# Side-chain changes in a minibinder against a YgiT-type zinc finger protein

The surface this binder covers on its target, a YgiT-type zinc finger protein from Paenibacillus thiaminolyticus, spans a long loop, short stretches of strand and one face of a helix rich in glutamate. The binder has 75 residues and lays two helices across it. All structures and binding effects described here are computed predictions, not laboratory measurements.

Target sequence: MGRKPGRPESDNPKSCIIPETRVTREEYWMIQFKAALFTGGNVAEFIRRAANNYVGDFKLMACAECNSDMTMSPQDESYHMSVSGKQLQVKVHGVPTYVCSHCEEQIVDVKLSAKIEEYIEEEVLYRLNGHDTIPTDIYFNQLIGQQI

Starting binder: NRFTLPEALENLLDQLADMAEDFPYFVREAREGEAAGDERAEGRARRALGMLEDQMAVLRRLIERTIEEMIAEAQ

Co-folded model of the target and the binder:
């Protein structure tokens, strides 16, 4: 996320950009018509609403140790970073994690883990720059606005 | 419940393929971070690659065991 100098902030500013996404011709027109129908022709608002309401299925996962089913279960995870030589720890509650039903082995999706790290690093630096309190506890369901 | 050996093999191969698709993404993230001088972004991407490599190595071993068990059952 970037800061916009010289501009007053609203209560919930749109200060970040999602990268440009190529779509097919059919997808382009589907999006245009749905925005016309549901968000008054505001394509950006339609995309934001669609993303915020998206609900997907979890992949089937097998335990690498015993080949039993793995179940998606919320787990607490600790994340560490260093700022100016100081070690900081942030606990993230309810991280979606695959847990073996038999032997309790755990696997977190690497893309999810990397994104959580990125979020924490950016949030900590943002708060330090703004002279705010650094979070010690983060709740994953609040980050995505839904229960997992 | 456990999967049958053919089901287990199919699931493990799908998991490995999914993880292999993530590899180029993190390689690109690491290279872009390095080129930009963004040590935090580069470090995150390299840690993700390490996790991915570890998880893929475990899947490969289990695939090998599953194939060996299937061969043994066919005798």
């Amino acid at each position: 996320m970037g800061r916009k100098p010289g501009r007053p902030e609203s209560d919930n500013p749109k200060s970040c950009i999602i990268p440009e996404t190529r779509v097919t011709r059919e997808e382009y027109w589907m999006i245009q018509f749905k925005a016309a129908l549901f968000t008054g022709g505001n394509v950006a608002e339609f995309i934001r609403r669609a993303a915020n309401n998206y609900v997907g299925d979890f992949k089937l996962m097998a335990c690498a140790e015993c080949n039993s089913d793995m179940t998606m279960s919320p787990q607490d995870e600790s994340y560490h970073m260093s700022v100016s030589g100081k070690q900081l720890q942030v606990k993230v509650h309810g991280v979606p994690t695959y847990v073996c039903s038999h032997c309790e082995e755990q696997i977190v999706d690497v893309k999810l883990s990397a994104k959580i790290e990125e979020y924490i690093e950016e949030e900590v630096l943002y708060r330090l720059n703004g002279h705010d309190t650094i979070p010690t506890d983060i709740y994953f369901n609040q980050l995505i606005g839904q229960q997992i | 419940n456990r999967f049958t050996l053919p089901e287990a093999l199919e699931n493990l191969l799908d998991q490995l393929a999914d993880m292999a698709e993530d590899f180029p993404y993190f390689v690109r993230e690491a290279r872009e971070g390095e080129a930009a001088g963004d040590e935090r972004a580069e470090g995150r991407a390299r840690r993700a690659l390490g996790m991915l490599e570890d998880q893929m190595a475990v899947l490969r071993r289990l695939i090998e065991r599953t194939i060996e068990e299937m061969i043994a059952e066919a005798q």

Each variant is compared with the parent sequence, meaning the best design up to that point. Every change is to the binder.

## F3->L

Is the F3->L variant predicted to bind worse than the parent sequence?

Result: No, it is about equivalent. In the binder's N-terminal loop, F3 rests against target A62 and D69, whereas leucine only grazes target N67. The ring's contacts therefore seem to contribute little. The parent sequence stays.

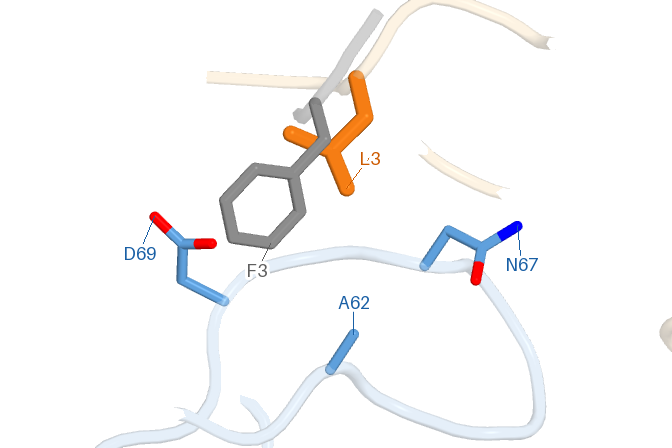
F3->L near target A62, N67 and D69, with the old side chain gray, the new one orange and target residues blue. These views use one predicted model apiece and draw its polar contacts as dashes; a bond that most other predictions lack is treated as absent in the text.

## F26->M

Is the F26->M variant likely to gain or lose predicted affinity?

Result: It is likely to lose affinity. F26, in binder helix 1, lies against target V110, K111 and A114. With methionine, no reliable bound arrangement emerges. A flexible chain may cover this largely nonpolar patch less well than a broad, rigid ring.

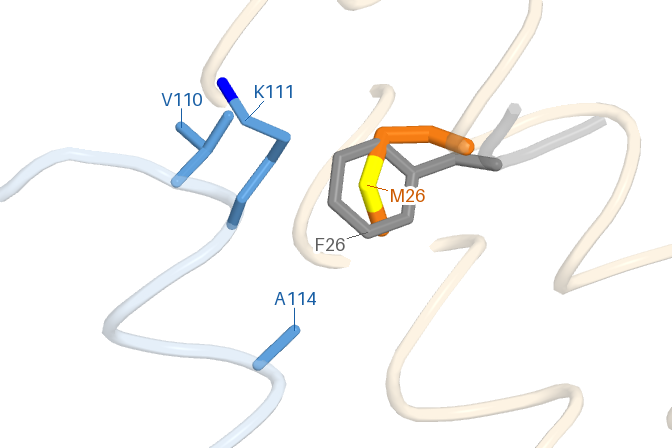
F26->M beside target V110, K111 and A114.

## R40->Q and Q55->P

Are R40->Q and Q55->P together expected to harm or help the complex?

Result: They are expected to harm it. In binder helix 2, R40 hydrogen-bonds to the backbone of target S82 and touches E121, while Q55 meets target I107 and hydrogen-bonds to the V108 backbone. The variant cannot be placed with confidence. Glutamine lacks arginine's reach and charge, and proline disrupts helices, so either could be responsible.

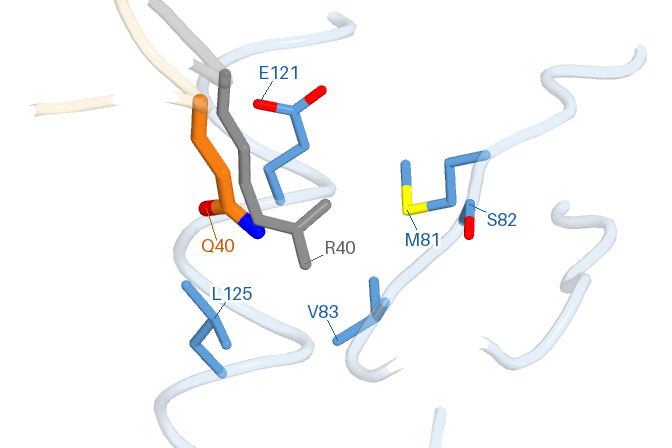
R40->Q near target S82, V83 and E121.

## L52->N

How does L52->N rate as a change to predicted binding?

Result: Harmful, most likely. L52, in binder helix 2, only brushes target V110, yet asparagine leaves the binding mode uncertain. So light a contact hardly explains the loss. Leucine may also support the binder's own fold, for which polar asparagine is a poor substitute.

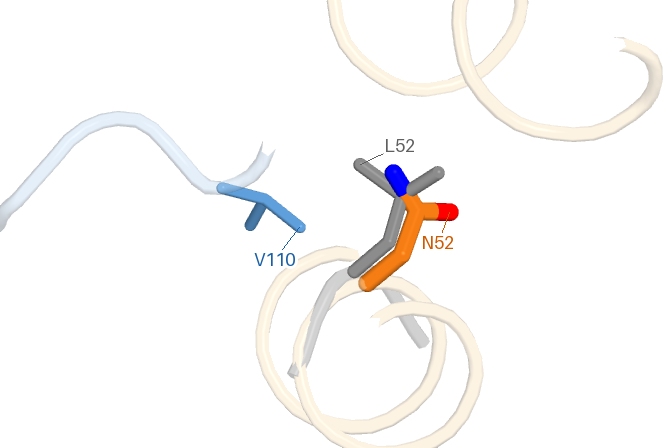
L52->N beside target V110.

## Y25->N and R44->H

Is the variant with Y25->N and R44->H predicted to bind worse than the parent sequence?

Result: Yes, it is worse. Y25, in binder helix 1, leans on target K111. R44, in helix 2, lies along target E117, E118 and E121, forming a salt bridge with E121. No dependable complex is modelled after the changes. Short, mostly uncharged histidine seems ill suited to these glutamates, but its effect is not isolated.

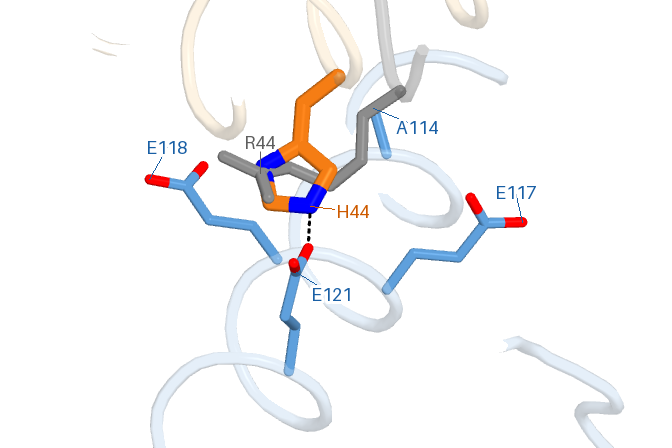
R44->H facing target A114, E117, E118 and E121.

## F3->R and M19->R

Are F3->R and M19->R together likely to raise or lower predicted affinity?

Result: They are likely to raise it. Binder R3 trades the ring's contacts for a salt bridge with target D69, and it nestles against N67 and hydrogen-bonds to its backbone. In helix 1, R19 grazes target I107, where methionine had no lasting contact. Binder N11 gains a hydrogen bond to target N67, while binder Q15 and V58 stop packing against target M61 and A64, respectively.

The new charge pair is a plausible cause, though neither change is tried alone. Both are carried into the new parent sequence.

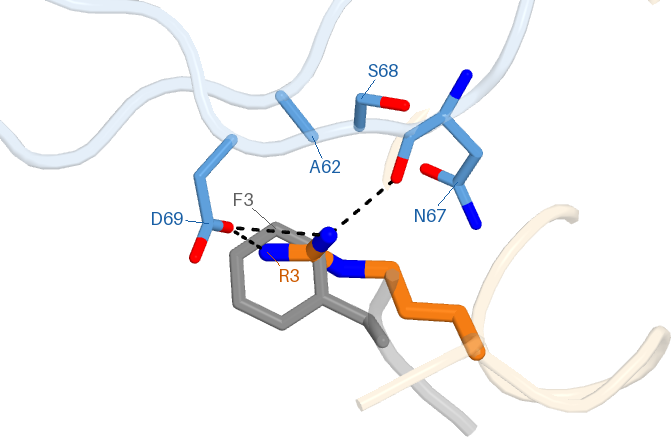
F3->R near target A62, N67, S68 and D69.

## Q15->Y

Is Q15->Y expected to harm or help the complex?

Result: It is expected to harm it. Q15, in binder helix 1, hydrogen-bonds to the backbone of target A62. Tyrosine instead spreads over target M61, A62 and A64, and binder N11 loses its bond to target N67. The added packing apparently cannot repay the lost hydrogen bonds, so the parent sequence stays.

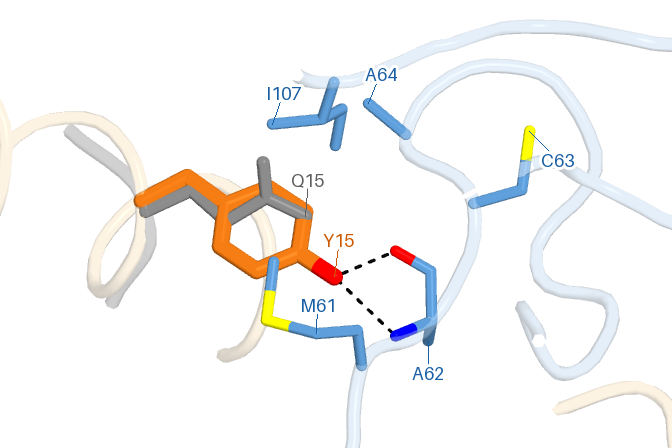
Q15->Y against target M61, A62, A64 and I107.

## L62->A

How does L62->A rate as a change to predicted binding?

Result: Strongly beneficial, most likely. Position 62, in binder helix 2, contacts target A64 with either side chain, but other contacts shift. Binder R3 now rests on target A62 instead of N67, while its own backbone gains a hydrogen bond to N67. Binder N11 switches its hydrogen bond from target N67 to the L60 backbone.

The smaller side chain may let the target loop settle more comfortably against the binder. L62->A joins the parent sequence.

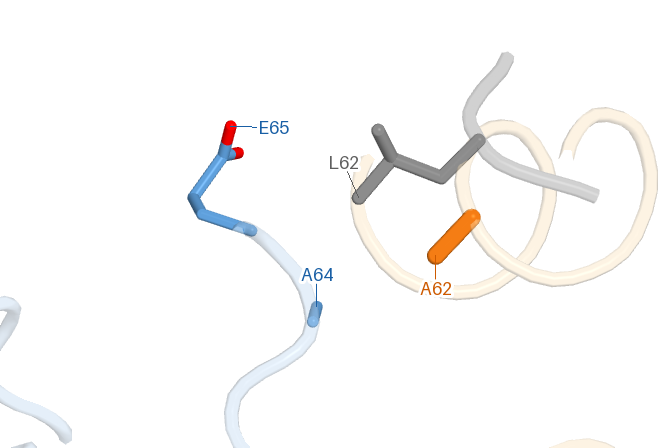
L62->A beside target A64 and E65.

## E34->K and Q55->E

Is the variant with E34->K and Q55->E predicted to bind worse than the parent sequence?

Result: Yes, far worse. Position 34, in binder helix 1, has no lasting target contact either way. Binder E55 loses the hydrogen bond to the target V108 backbone and only skims I107, V108 and V110. Binder R3 loses its hydrogen bonds with target N67, and binder M51 leaves target S113. A new contact between binder A8 and target N67 evidently does not compensate.

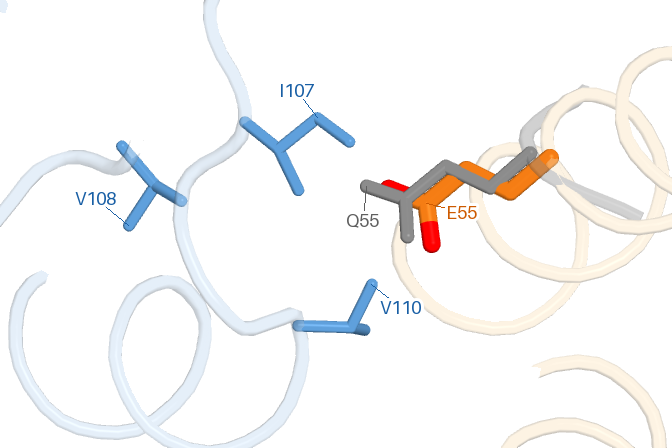
Q55->E near target I107, V108 and V110.

## Q55->E and V58->A

Are Q55->E and V58->A together likely to raise or lower predicted affinity?

Result: They are likely to lower it sharply. Binder E55 again lacks the bond to target V108. Nearby in helix 2, V58 brushes target A64 and E65, and alanine brushes only A64. Binder N11 loses its bond to target L60 and its packing against A62, and binder M51 leaves target S113. The pair alone cannot show which change matters more.

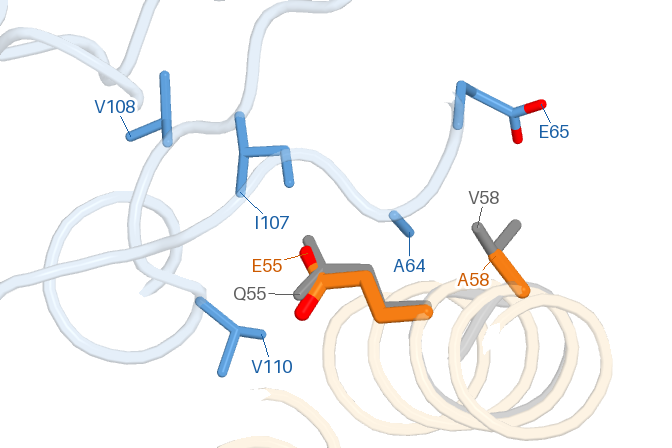
Q55->E and V58->A near target A64, E65, I107, V108 and V110.

## N11->L

Is N11->L expected to harm or help the complex?

Result: Neither; it is predicted to be roughly neutral. N11, in binder helix 1, hydrogen-bonds to the backbone of target L60 and A62, whereas leucine simply lies against L60. Binder R19 gains contact with target M61, while binder R3 loses its packing on target A62 and a hydrogen bond to N67. Nonpolar gains may offset polar losses. N11 is retained.

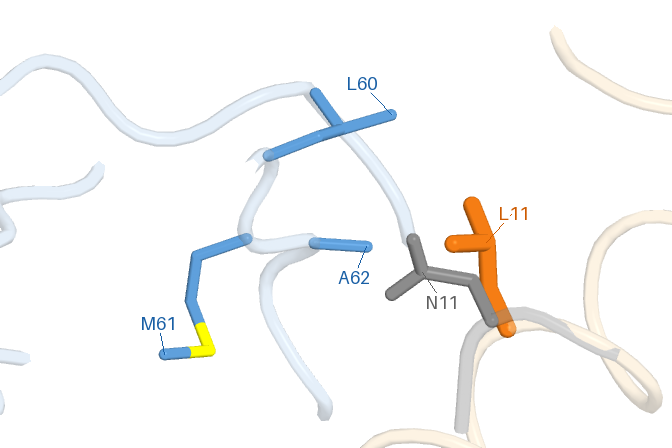
N11->L beside target L60, M61 and A62.

## D18->L and R44->E

How do D18->L and R44->E together rate for predicted binding?

Result: Very harmful, most likely. D18, in binder helix 1, forms a salt bridge with target K59, as binder R44 does with target E121. The new side chains can make neither pairing, and no convincing complex forms in the model. Glutamate at 44 would probably also be repelled by the target's glutamates, although the two effects cannot be separated.

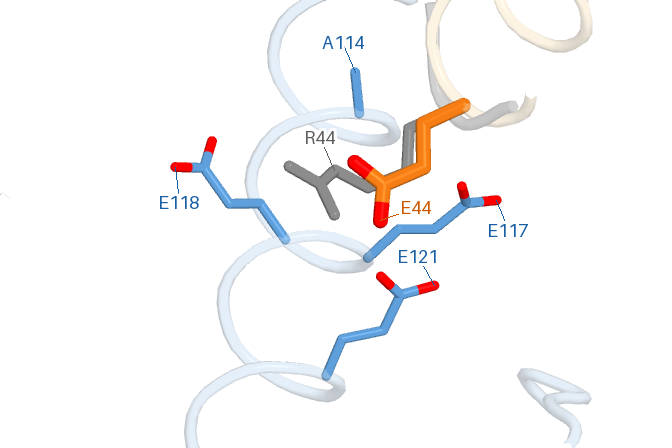
R44->E facing target A114, E117, E118 and E121.

## Y25->F and V58->A

Is the variant with Y25->F and V58->A predicted to bind worse than the parent sequence?

Result: No, it is about equivalent. Binder F25 touches target K111, which Y25 no longer does steadily in this parent sequence. Binder A58 keeps a faint contact with target A64. Neither the tyrosine hydroxyl nor valine's bulk appears essential, and neither change is kept.

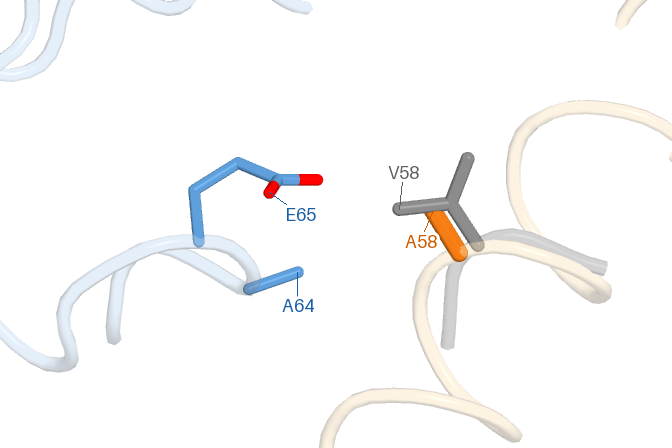
V58->A beside target A64 and E65.

## Q55->E

Is Q55->E alone likely to gain or lose predicted affinity?

Result: It is likely to lose affinity. The hydrogen bond to the target V108 backbone disappears, as does binder M51's contact with target S113. Glutamine's amide can donate a hydrogen bond to a backbone carbonyl, while charged glutamate cannot, which plausibly explains the loss. Both earlier variants containing Q55->E fall further, so their other changes probably add to the cost in those combinations.

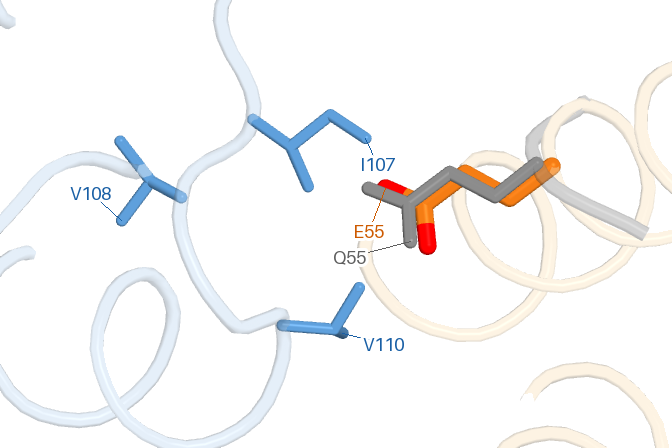
Q55->E near target I107, V108 and V110.

## R40->N and R44->V

Are R40->N and R44->V together expected to harm or help the complex?

Result: They are expected to harm it. Binder N40 still touches target E121 but makes no bond to the S82 backbone. Binder V44 sits against target A114 and E117, giving up the E118 contact and the E121 salt bridge. Packing alone seems a poor replacement for long, positive side chains on this acidic face.

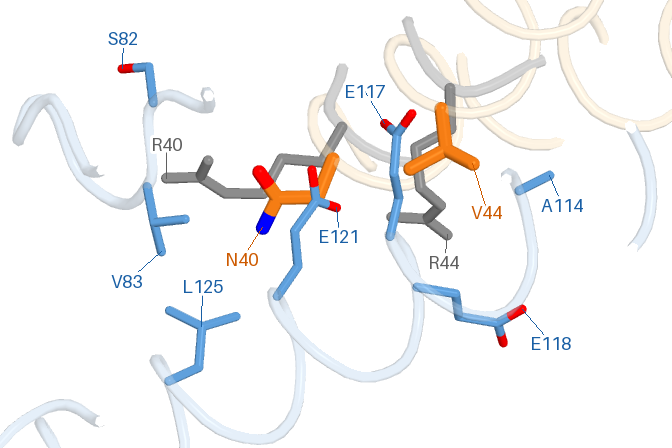
R40->N and R44->V near target S82, A114, E117, E118 and E121.

## R40->V and A48->S

How do R40->V and A48->S together rate for predicted binding?

Result: Harmful, most likely. Binder V40 keeps contact with target E121 but cannot hydrogen-bond to S82. Position 48, in binder helix 2, just grazes target V110 and A114 as either alanine or serine. Losing arginine is the more visible suspect, though a hydroxyl beside nonpolar residues could also cost something.

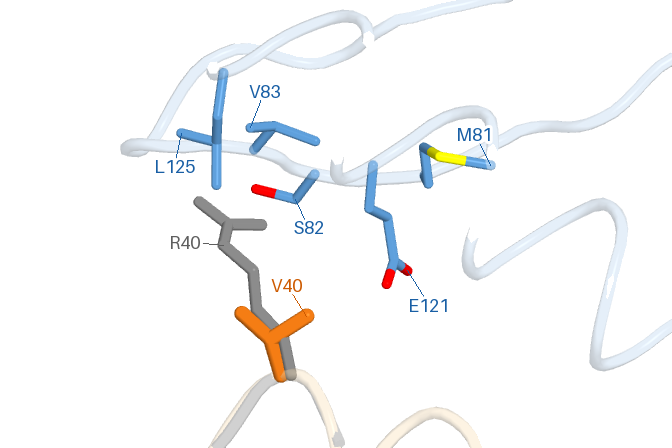
R40->V near target S82, V83 and E121.

## Y25->F

Is Y25->F alone predicted to bind worse than the parent sequence?

Result: No, it is about equivalent. Neither ring holds a steady target contact here, which suggests that the hydroxyl has little to do at the interface. The binder keeps Y25.

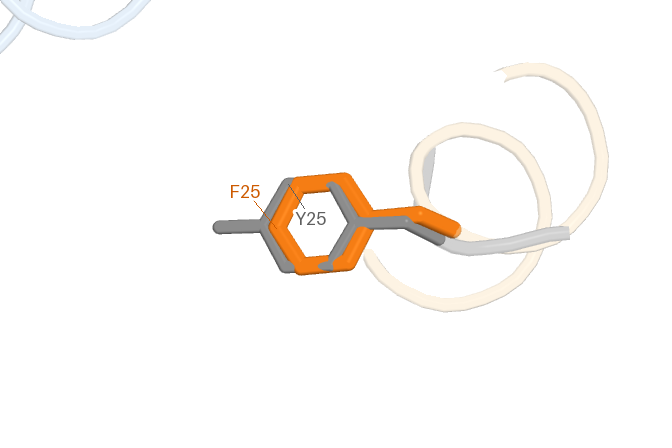
Y25->F, with no target residue close enough to be drawn.

## D22->E

Is the D22->E variant likely to gain or lose predicted affinity?

Result: Likely neither; affinity probably holds. D22, in binder helix 1, forms a salt bridge with target K111. The longer glutamate still touches K111 but loses the bridge and approaches the like-charged target D109. New packing of binder R3 on target N67 and binder Y25 on target K111 may compensate, while binder M51 shifts from target S113 to V108. D22 is retained.

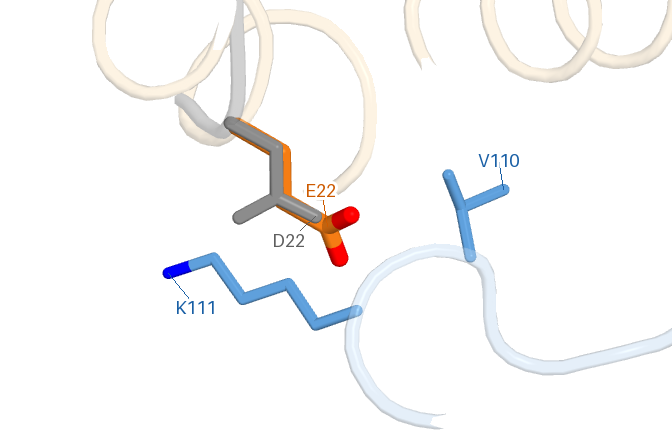
D22->E beside target V110 and K111.

## The overall best design

The best design carries F3->R, M19->R and L62->A. It is predicted to bind far better than the starting binder, and its interface is modelled with confidence.

Final binder: NRRTLPEALENLLDQLADRAEDFPYFVREAREGEAAGDERAEGRARRALGMLEDQMAVLRRAIERTIEEMIAEAQ

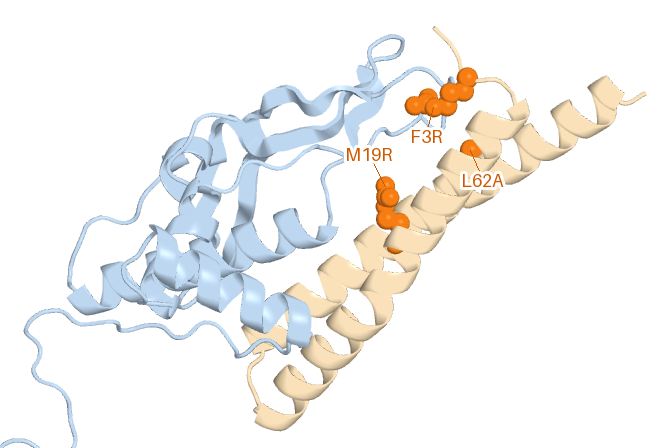
The final complex, with the target pale blue, the binder pale orange and the side chains that differ from the start as orange spheres.

## What this target wants from a binder

Along the target loop, the predictions favor a small side chain at binder position 62, opposite target A64, and polar groups that hydrogen-bond to the backbone. Glutamine is preferred to tyrosine at binder position 15, while position 11 accepts asparagine or leucine. Binder R3 pairs with target D69, though its benefit is seen only together with R19.

In the middle of the site, they favor binder F26 and L52 around target V110, where binder M51 also sits, and the amide of binder Q55 for the target V108 backbone. On the acidic helix face, they favor long, positive side chains: binder R40 reaches target S82, and binder R44 and R47 pair with target E121 and E117. Binder D18 and D22 complement target K59 and K111. The evidence for R40, R44 and D18 comes only from paired changes, and R47 and M51 are never varied.

Conservative changes at binder positions 22, 25 and 58 appear tolerated. The predictions argue against methionine at 26, asparagine at 52, glutamate at 55, and short or acidic replacements for the arginines facing the target's glutamates.